Designing a minibinder against a DUF2478 domain

The surface that the binder covered consisted of an exposed β-strand edge and a largely nonpolar patch beside it, where sheet met helix. It belonged to a DUF2478 domain-containing protein from Thermoplasmata, and the binder was a 63-residue miniprotein. All structures and binding effects described here were computed, and none was measured.

Target sequence: MDGCDCRHMKVIITGGKNTGKSTFLYELCQNCQCSGVICLPVFENGVKIGSDAINLRNGKKKIFARVKNKANFEGIETNEYIISREGMKHAIEAIEEGIGENLLVIDEIGHIEMKNDGYYEVIKKAMQQENMIVVVRKSILNDFLKKFPEKYFILEMNGIA

Starting binder: EIRIRAENMEITIRPEDGNVYVTITRTKKDDDGRYREYEEDIPDNDEKDIRKIALKYFLKLFA

Predicted complex (target, then binder):
Amino acid sequence: MDGCDCRHMKVIITGGKNTGKSTFLYELCQNCQCSGVICLPVFENGVKIGSDAINLRNGKKKIFARVKNKANFEGIETNEYIISREGMKHAIEAIEEGIGENLLVIDEIGHIEMKNDGYYEVIKKAMQQENMIVVVRKSILNDFLKKFPEKYFILEMNGIA
Amino acid sequence: EIRIRAENMEITIRPEDGNVYVTITRTKKDDDGRYREYEEDIPDNDEKDIRKIALKYFLKLFA
Repeated sequence: MDGCDCRHMKVIITGGKNTGKSTFLYELCQNCQCSGVICLPVFENGVKIGSDAINLRNGKKKIFARVKNKANFEGIETNEYIISREGMKHAIEAIEEGIGENLLVIDEIGHIEMKNDGYYEVIKKAMQQENMIVVVRKSILNDFLKKFPEKYFILEMNGIA
Repeated sequence: EIRIRAENMEITIRPEDGNVYVTITRTKKDDDGRYREYEEDIPDNDEKDIRKIALKYFLKLFA
């Protein structure tokens, strides 16, 4: 199978922490030609220590975030993590490169974007495209919908089996 | 559980006692303007990973 028909797939994936959203998305992208970025969790001794950003077009991976005591880079400090400046740039470039091509994936939209930072500007540009999947943290879903009102399929993941 | 929602449909995939249950609900507007709900339960699912089942149904929406 060459993949699914993704031309009219405008989707929000949401859910709580550690519900397997990025894993589901990675598997979906094995069935469709995808562009953009996913952020896969990184674990050390069974404990999540951050995430890596993967450019879906070329597979290139860079550190996106690490817990403060594991971050040997400068970046944007959040409550739990430091987001790598280089990692954020890598993710934004992956999204920009993917606009107008394939199924565009943007993983993950959160509080930074609701303050008009991080992915915010590239999301505005990308929203002209109809075939996209955005991963949105559950806590900011209503804010996201106010900023980007569209008709979405909403996939909500609650709990991990 | 995993839910896939759109304007007039919902697919719910939930694990229970080592099994997985899939409920498909569709809403259609009748001639009198009232919404009518149609529900389908799908028994016997060989796959136990609710994420893989969700992927299958999600892809069917756009096949």

The binder's first strand paired with the target's edge through backbone hydrogen bonds to Ile154, Glu156 and Asn158. The binder's helix lay across the target's helical Phe24, Glu27, Leu28 and Asn31 and its sheet residues Met9, Val11, Phe153 and Leu155. Each trial edited the baseline, meaning the best design so far, and was compared with it.

Trial 1. Tyrosine in place of the binder's Arg5, with phenylalanine in place of Ile42, was predicted to be advantageous. In the first strand, Tyr5 kept arginine's backbone hydrogen bond and packing with the target's Ile154. Position 42, in the fourth strand, made no lasting target contact in either form, while the binder's Met9 gained packing against the target's Phe153. Aromatic rings suit β-strands, but neither edit could be credited alone. Both entered the baseline.

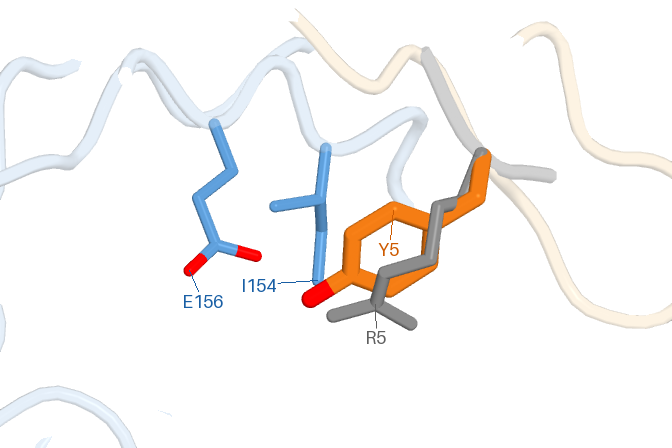
Tyrosine (orange) in place of the binder's Arg5 (gray), with the target's Ile154 and Glu156 in blue. These views use one predicted model apiece and draw its polar contacts as dashes; the text goes by what most predictions agree on, which may be fewer bonds.

Trial 2. Methionine in place of the binder's Ile4 and alanine in place of Leu59 gave what was expected to be a much weaker binder. Ile4 had rested on the target's Leu155 from the first strand, and Leu59 on its Cys4 and Asn31 from the helix. The variant had no reliable bound structure. Losing a strand-favoring branched residue or shortening a helix contact could each have contributed. The baseline stood.

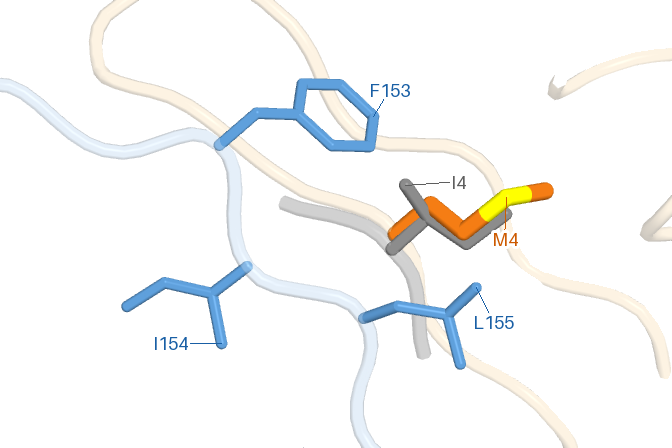
Methionine in place of the binder's Ile4, near the target's Phe153, Ile154 and Leu155.

Trial 3. Leucine in place of both Met9 and Phe58 of the binder was predicted to be tolerated, with little change overall. Leu9, in the second strand, still touched the target's Phe153. On the helix, Phe58 had reached the target's Met9, Val11, Leu28 and Leu155, whereas Leu58 met Val11 and Phe24. The binder's Phe62 also left the target's Phe153. A smaller nonpolar side chain apparently sufficed at 58, but neither edit was kept.

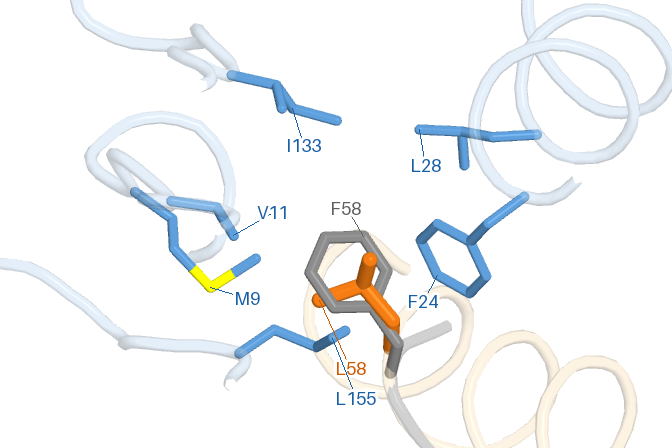
Leucine in place of the binder's Phe58, among the target's Met9, Val11, Phe24, Leu28 and Leu155.

Trial 4. With threonine in place of the binder's Ile2 and phenylalanine in place of Leu61, the predicted effect was severely damaging. Ile2 had lain against the target's Leu155 and Met157, and the helix residue Leu61 against its Phe153. The variant could not be placed on the target with confidence. Threonine may have been too polar for its neighbors, or phenylalanine too bulky, and both were discarded.

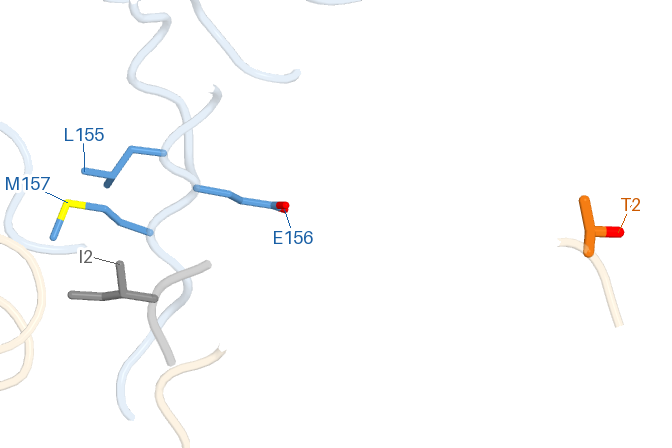
Threonine in place of the binder's Ile2, laid onto the earlier design's pose beside the target's Leu155, Glu156 and Met157.

Trial 5. Isoleucine in place of the binder's Leu55, together with alanine in place of Leu61, was predicted to be very damaging. Ile55 retained the target's Phe24 and Leu28 and added Glu27, but Ala61 no longer reached Phe153. The binder's Arg51 and Ala54 gained packing on the target's Phe24, and Arg51 formed a salt bridge with Glu27, while the binder's Leu59 lost the target's Asn31. The new contacts evidently did not compensate for the changes along the helix, and the baseline remained.

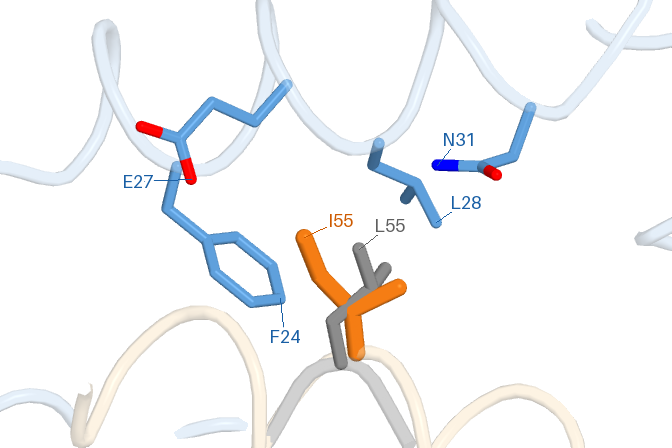
Isoleucine in place of the binder's Leu55, facing the target's Phe24, Glu27, Leu28 and Asn31.

Trial 6. Valine in place of the binder's Leu61, as the only edit, was expected to make a weaker binder. Like alanine, it failed to hold the target's Phe153, and the binder's Phe58 also lost contact with the target's Leu155. Valine is shorter than leucine and less suited to a helix, so position 61 seemed to need leucine's particular reach and shape. Leu61 stayed.

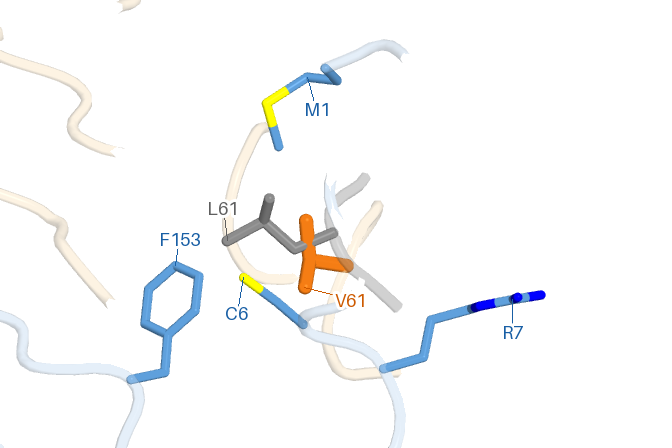
Valine in place of the binder's Leu61, with the target's Cys6, Arg7 and Phe153.

Trial 7. A much weaker binder was expected from glutamate in place of the binder's Arg3 and phenylalanine in place of Leu55. Arg3 had made both a backbone hydrogen bond and a salt bridge with the target's Glu156, and Leu55 had sat against its Phe24 and Leu28. No dependable complex emerged. Glutamate would have set like charges side by side, and the ring may have crowded the target's helix. Neither was retained.

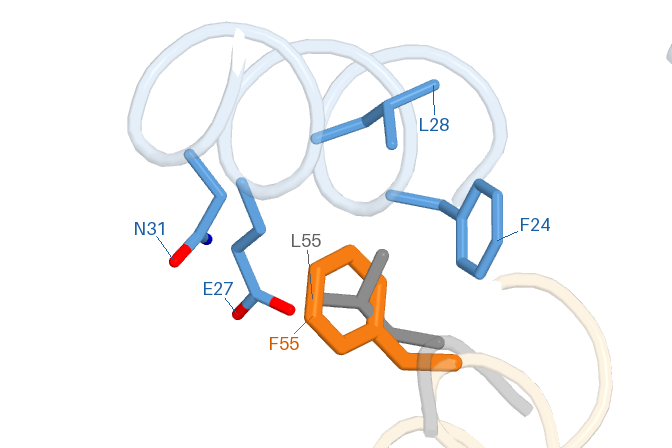
Phenylalanine in place of the binder's Leu55, near the target's Phe24, Glu27, Leu28 and Asn31.

Trial 8. Methionine in place of the binder's Glu1, with leucine in place of Phe58, was predicted to be advantageous. Position 1 kept its backbone hydrogen bond to the target's Asn158, and Leu58 again settled on Val11 and Phe24. The binder's Leu61 gained the target's Met9, and its Phe62 gained the target's Val11 while leaving Phe153. Since Leu58 had brought no predicted gain with a different partner in trial 3, removing the acidic Glu1 may have mattered, though that edit was not tested alone. Both joined the baseline.

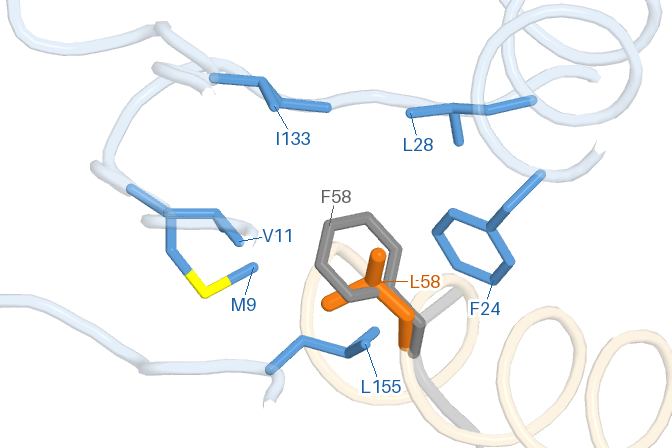
Leucine in place of the binder's Phe58, with the target's Val11, Phe24, Leu28, Ile133 and Leu155.

Trial 9. Leucine in place of both Ile2 and Phe62 of the binder was predicted to be damaging. Position 2 kept the target's Met157 but exchanged Leu155 for Ile160. Near the end of the helix, Phe62 had covered the target's Cys6, Met9 and Val11, whereas Leu62 touched only Leu103. Both edits preserved nonpolar character, which suggested that shape also mattered at one or both sites. The baseline was unchanged.

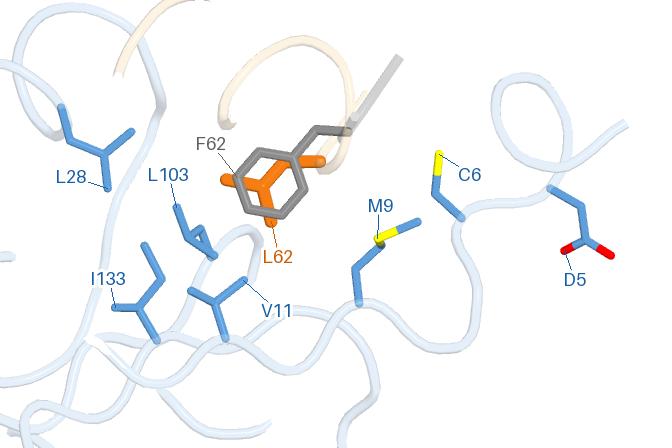
Leucine in place of the binder's Phe62, among the target's Cys6, Met9, Val11 and Leu103.

Trial 10. Valine in place of the binder's Tyr35 was predicted to be tolerated, leaving binding about the same. This fourth-strand position had no persistent contact with the target before or after, and valine is well suited to strands, so the result was chemically reasonable. The baseline kept Tyr35.

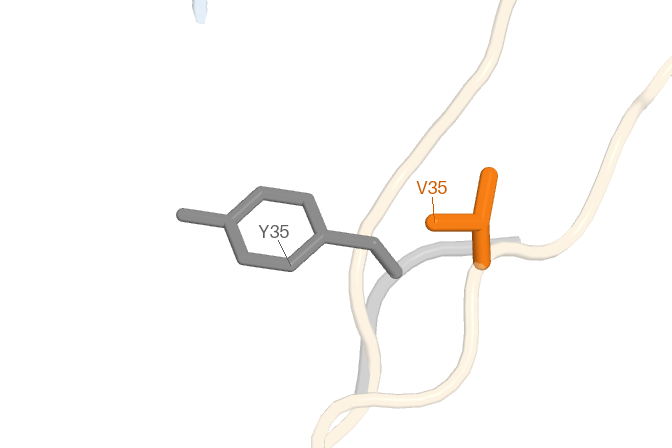
Valine in place of the binder's Tyr35, with the old binder laid onto the new pose and no target residue close enough to draw.

Trial 11. Arginine in place of the binder's Ala54 and alanine in place of Leu55 were together predicted to be severely damaging. Ala54 had only grazed the target's Phe24, while Leu55 had packed against Phe24, Glu27 and Leu28. The prediction gave no trustworthy arrangement of the complex. The pair put a long, charged side chain beside a nonpolar patch and stripped away part of its cover, either of which could explain the result. Both were dropped.

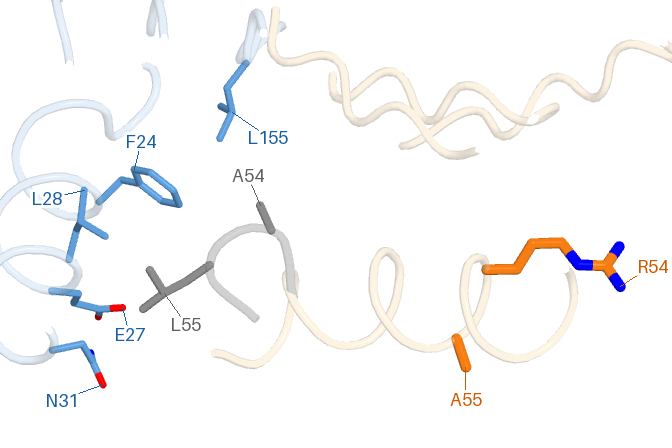
Arginine in place of the binder's Ala54 and alanine in place of Leu55, laid onto the earlier design's pose near the target's Phe24, Glu27 and Leu28.

Trial 12. The variant with histidine in place of the binder's Arg3 and arginine in place of Ile50 was expected to be a far weaker binder. Arg3 had paired with the target's Glu156, and Ile50, on the helix, had touched its Ile160. The variant's position on the target was left uncertain. Histidine, shorter and mostly uncharged, would make a poor salt-bridge partner, and Arg50 brought charge to a nonpolar contact. The baseline held.

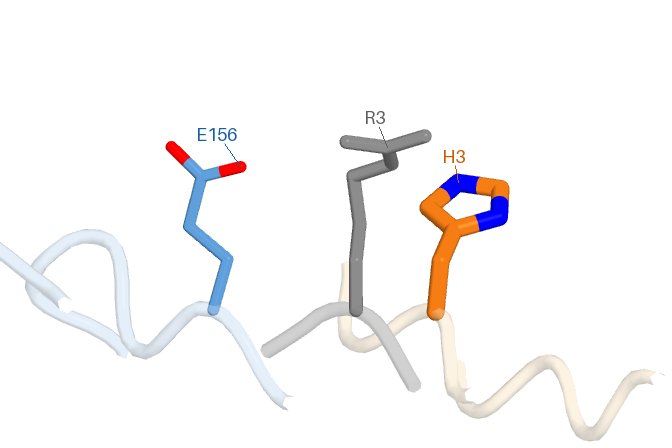
Histidine in place of the binder's Arg3, beside the target's Glu156.

Trial 13. Valine in place of the binder's Ala54, with tryptophan in place of Phe62, was predicted to be very damaging. Val54 packed against the target's Phe24 and Leu155. Trp62 kept the target's Met9 and Val11, exchanged Cys6 for Leu103 and hydrogen-bonded to Asn131. However, the binder's Arg51 lost the target's Met157, and its Leu59 lost Asn31. The added bulk may have shifted the helix, gaining local contacts at the expense of overall fit. Neither edit was carried forward.

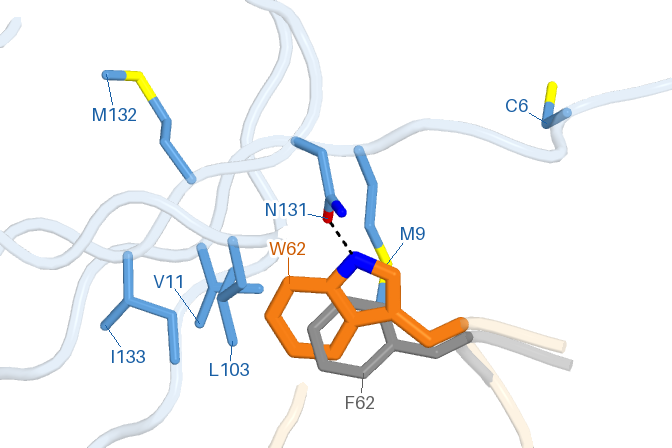
Tryptophan in place of the binder's Phe62, with the target's Met9, Val11, Leu103 and Asn131.

Trial 14. A weaker binder was expected with alanine in place of the binder's Arg3 and isoleucine in place of Leu55. Ala3 preserved the backbone hydrogen bond to the target's Glu156 but lost the salt bridge, and Ile55 touched the same target residues as leucine had. The binder's Glu7 gained a salt bridge with the target's Lys151, its Arg51 and Ala54 packed on the target's Phe24, and Arg51 left Met157. The missing charge or isoleucine's poorer fit in a helix could have been responsible. The baseline stood.

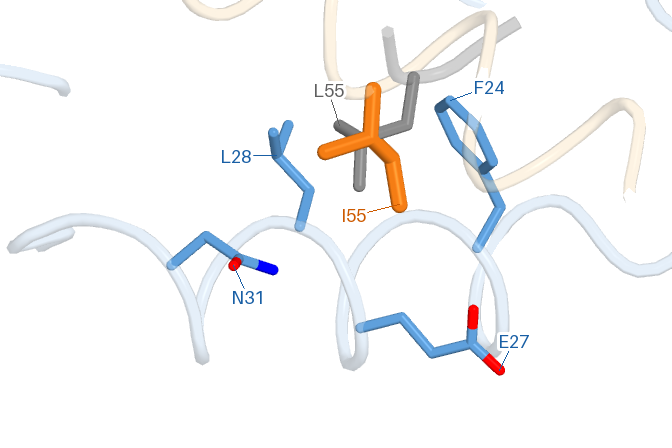
Isoleucine in place of the binder's Leu55, beside the target's Phe24, Glu27, Leu28 and Asn31.

Trial 15. Proline in place of the binder's Leu58 and tryptophan in place of Phe62 were predicted to be highly damaging. Leu58 had contacted the target's Val11 and Phe24, and Phe62 its Cys6, Met9 and Val11. No credible bound structure was obtained. Proline lacks the backbone amide hydrogen that a helix needs and may have distorted this one, although tryptophan had also featured in the predicted loss in trial 13. Both were set aside.

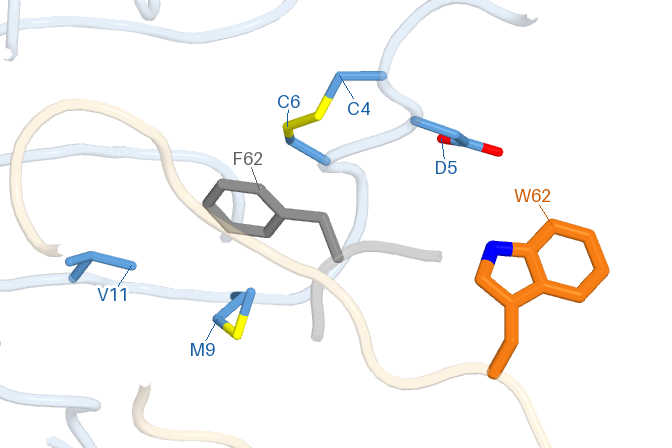
Tryptophan in place of the binder's Phe62, laid onto the earlier design's pose near the target's Cys6, Met9 and Val11.

Trial 16. Asparagine in place of the binder's Ala6, with lysine in place of Glu37, was expected to give a stronger binder. At the end of the first strand, Asn6 lay against the target's Phe153 as alanine had. Position 37, in the fourth strand, made no sustained target contact with either charge. The contacts did not explain the gain, and both edits passed into the baseline.

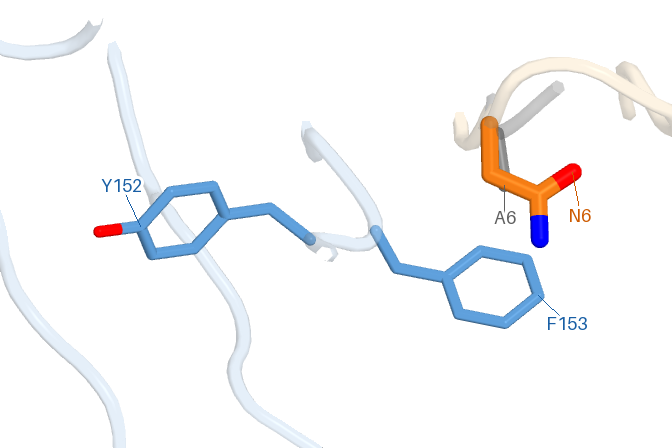
Asparagine in place of the binder's Ala6, beside the target's Tyr152 and Phe153.

Trial 17. Methionine in place of the binder's Phe62 was, on its own, predicted to be advantageous. In this baseline, Phe62 had packed against the target's Met9, Val11 and Ile133 and made a backbone hydrogen bond to its Arg7. Met62 touched just the target's Met9 and Leu103. Leucine and tryptophan had also reached Leu103, so that contact alone was an unlikely explanation. A flexible, unbranched chain may simply have fitted this nonpolar site more easily. Met62 joined the baseline.

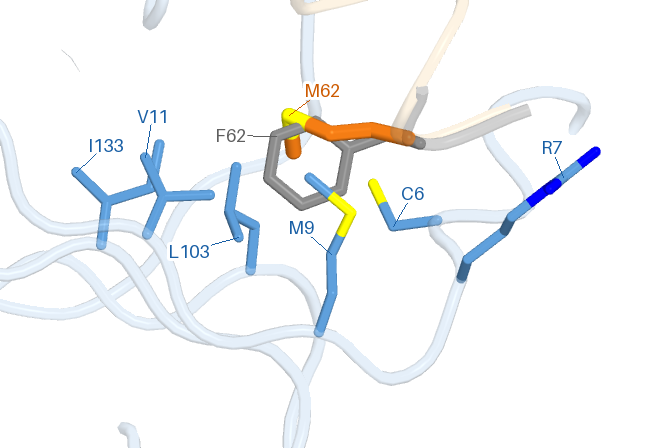
Methionine in place of the binder's Phe62, among the target's Arg7, Met9, Val11, Leu103 and Ile133.

Trial 18. Leucine in place of the binder's Met9 and tyrosine in place of Arg14 were predicted to be tolerated, with no clear gain or loss. As in trial 3, Leu9 maintained methionine's contact with the target's Phe153, suggesting that either nonpolar chain would serve. Position 14, also in the second strand, had no stable target contact in either form. Neither edit was adopted.

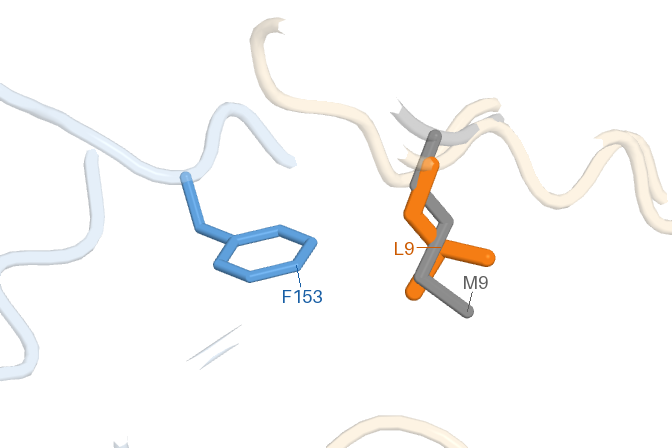
Leucine in place of the binder's Met9, next to the target's Phe153.

The best design was the baseline from trial 17. It differed from the start by Met1, Tyr5, Asn6, Lys37, Phe42, Leu58 and Met62, had a confidently modelled interface and was expected to be a much stronger binder.

Final binder: MIRIYNENMEITIRPEDGNVYVTITRTKKDDDGRYRKYEEDFPDNDEKDIRKIALKYLLKLMA

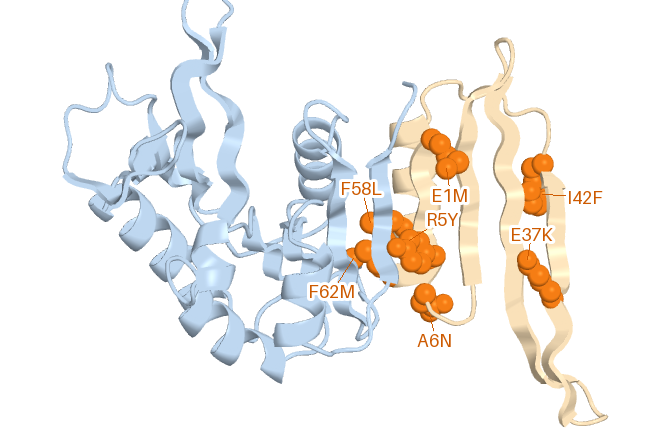
The whole final complex, with the target in pale blue, the binder in pale orange and the side chains that differ from the start as orange spheres.

For this target, the predictions favored a binder strand paired along the exposed edge, with positions 1, 3 and 5 hydrogen-bonded through the backbone to the target's Asn158, Glu156 and Ile154. They favored a positive arginine at binder position 3 beside the target's Glu156, and isoleucines at 2 and 4 over its Leu155 and Met157.

On the binder's helix, they favored medium-sized nonpolar side chains: Leu55 against the target's Phe24 and Leu28, Leu58 against Val11 and Phe24, Leu59 against Asn31, Leu61 against Phe153, and Met62 against Met9 and Leu103. Only the preferences at 61 and 62 were isolated by single edits, so the rest were less certain.

The predictions argued against shortening the binder's Leu61, removing the positive charge at 3, replacing Leu55, enlarging Ala54, putting tryptophan at 62, or bringing charge or proline into the helix's nonpolar face. Throughout, they favored a good fit of strand and helix together over a larger number of contacts.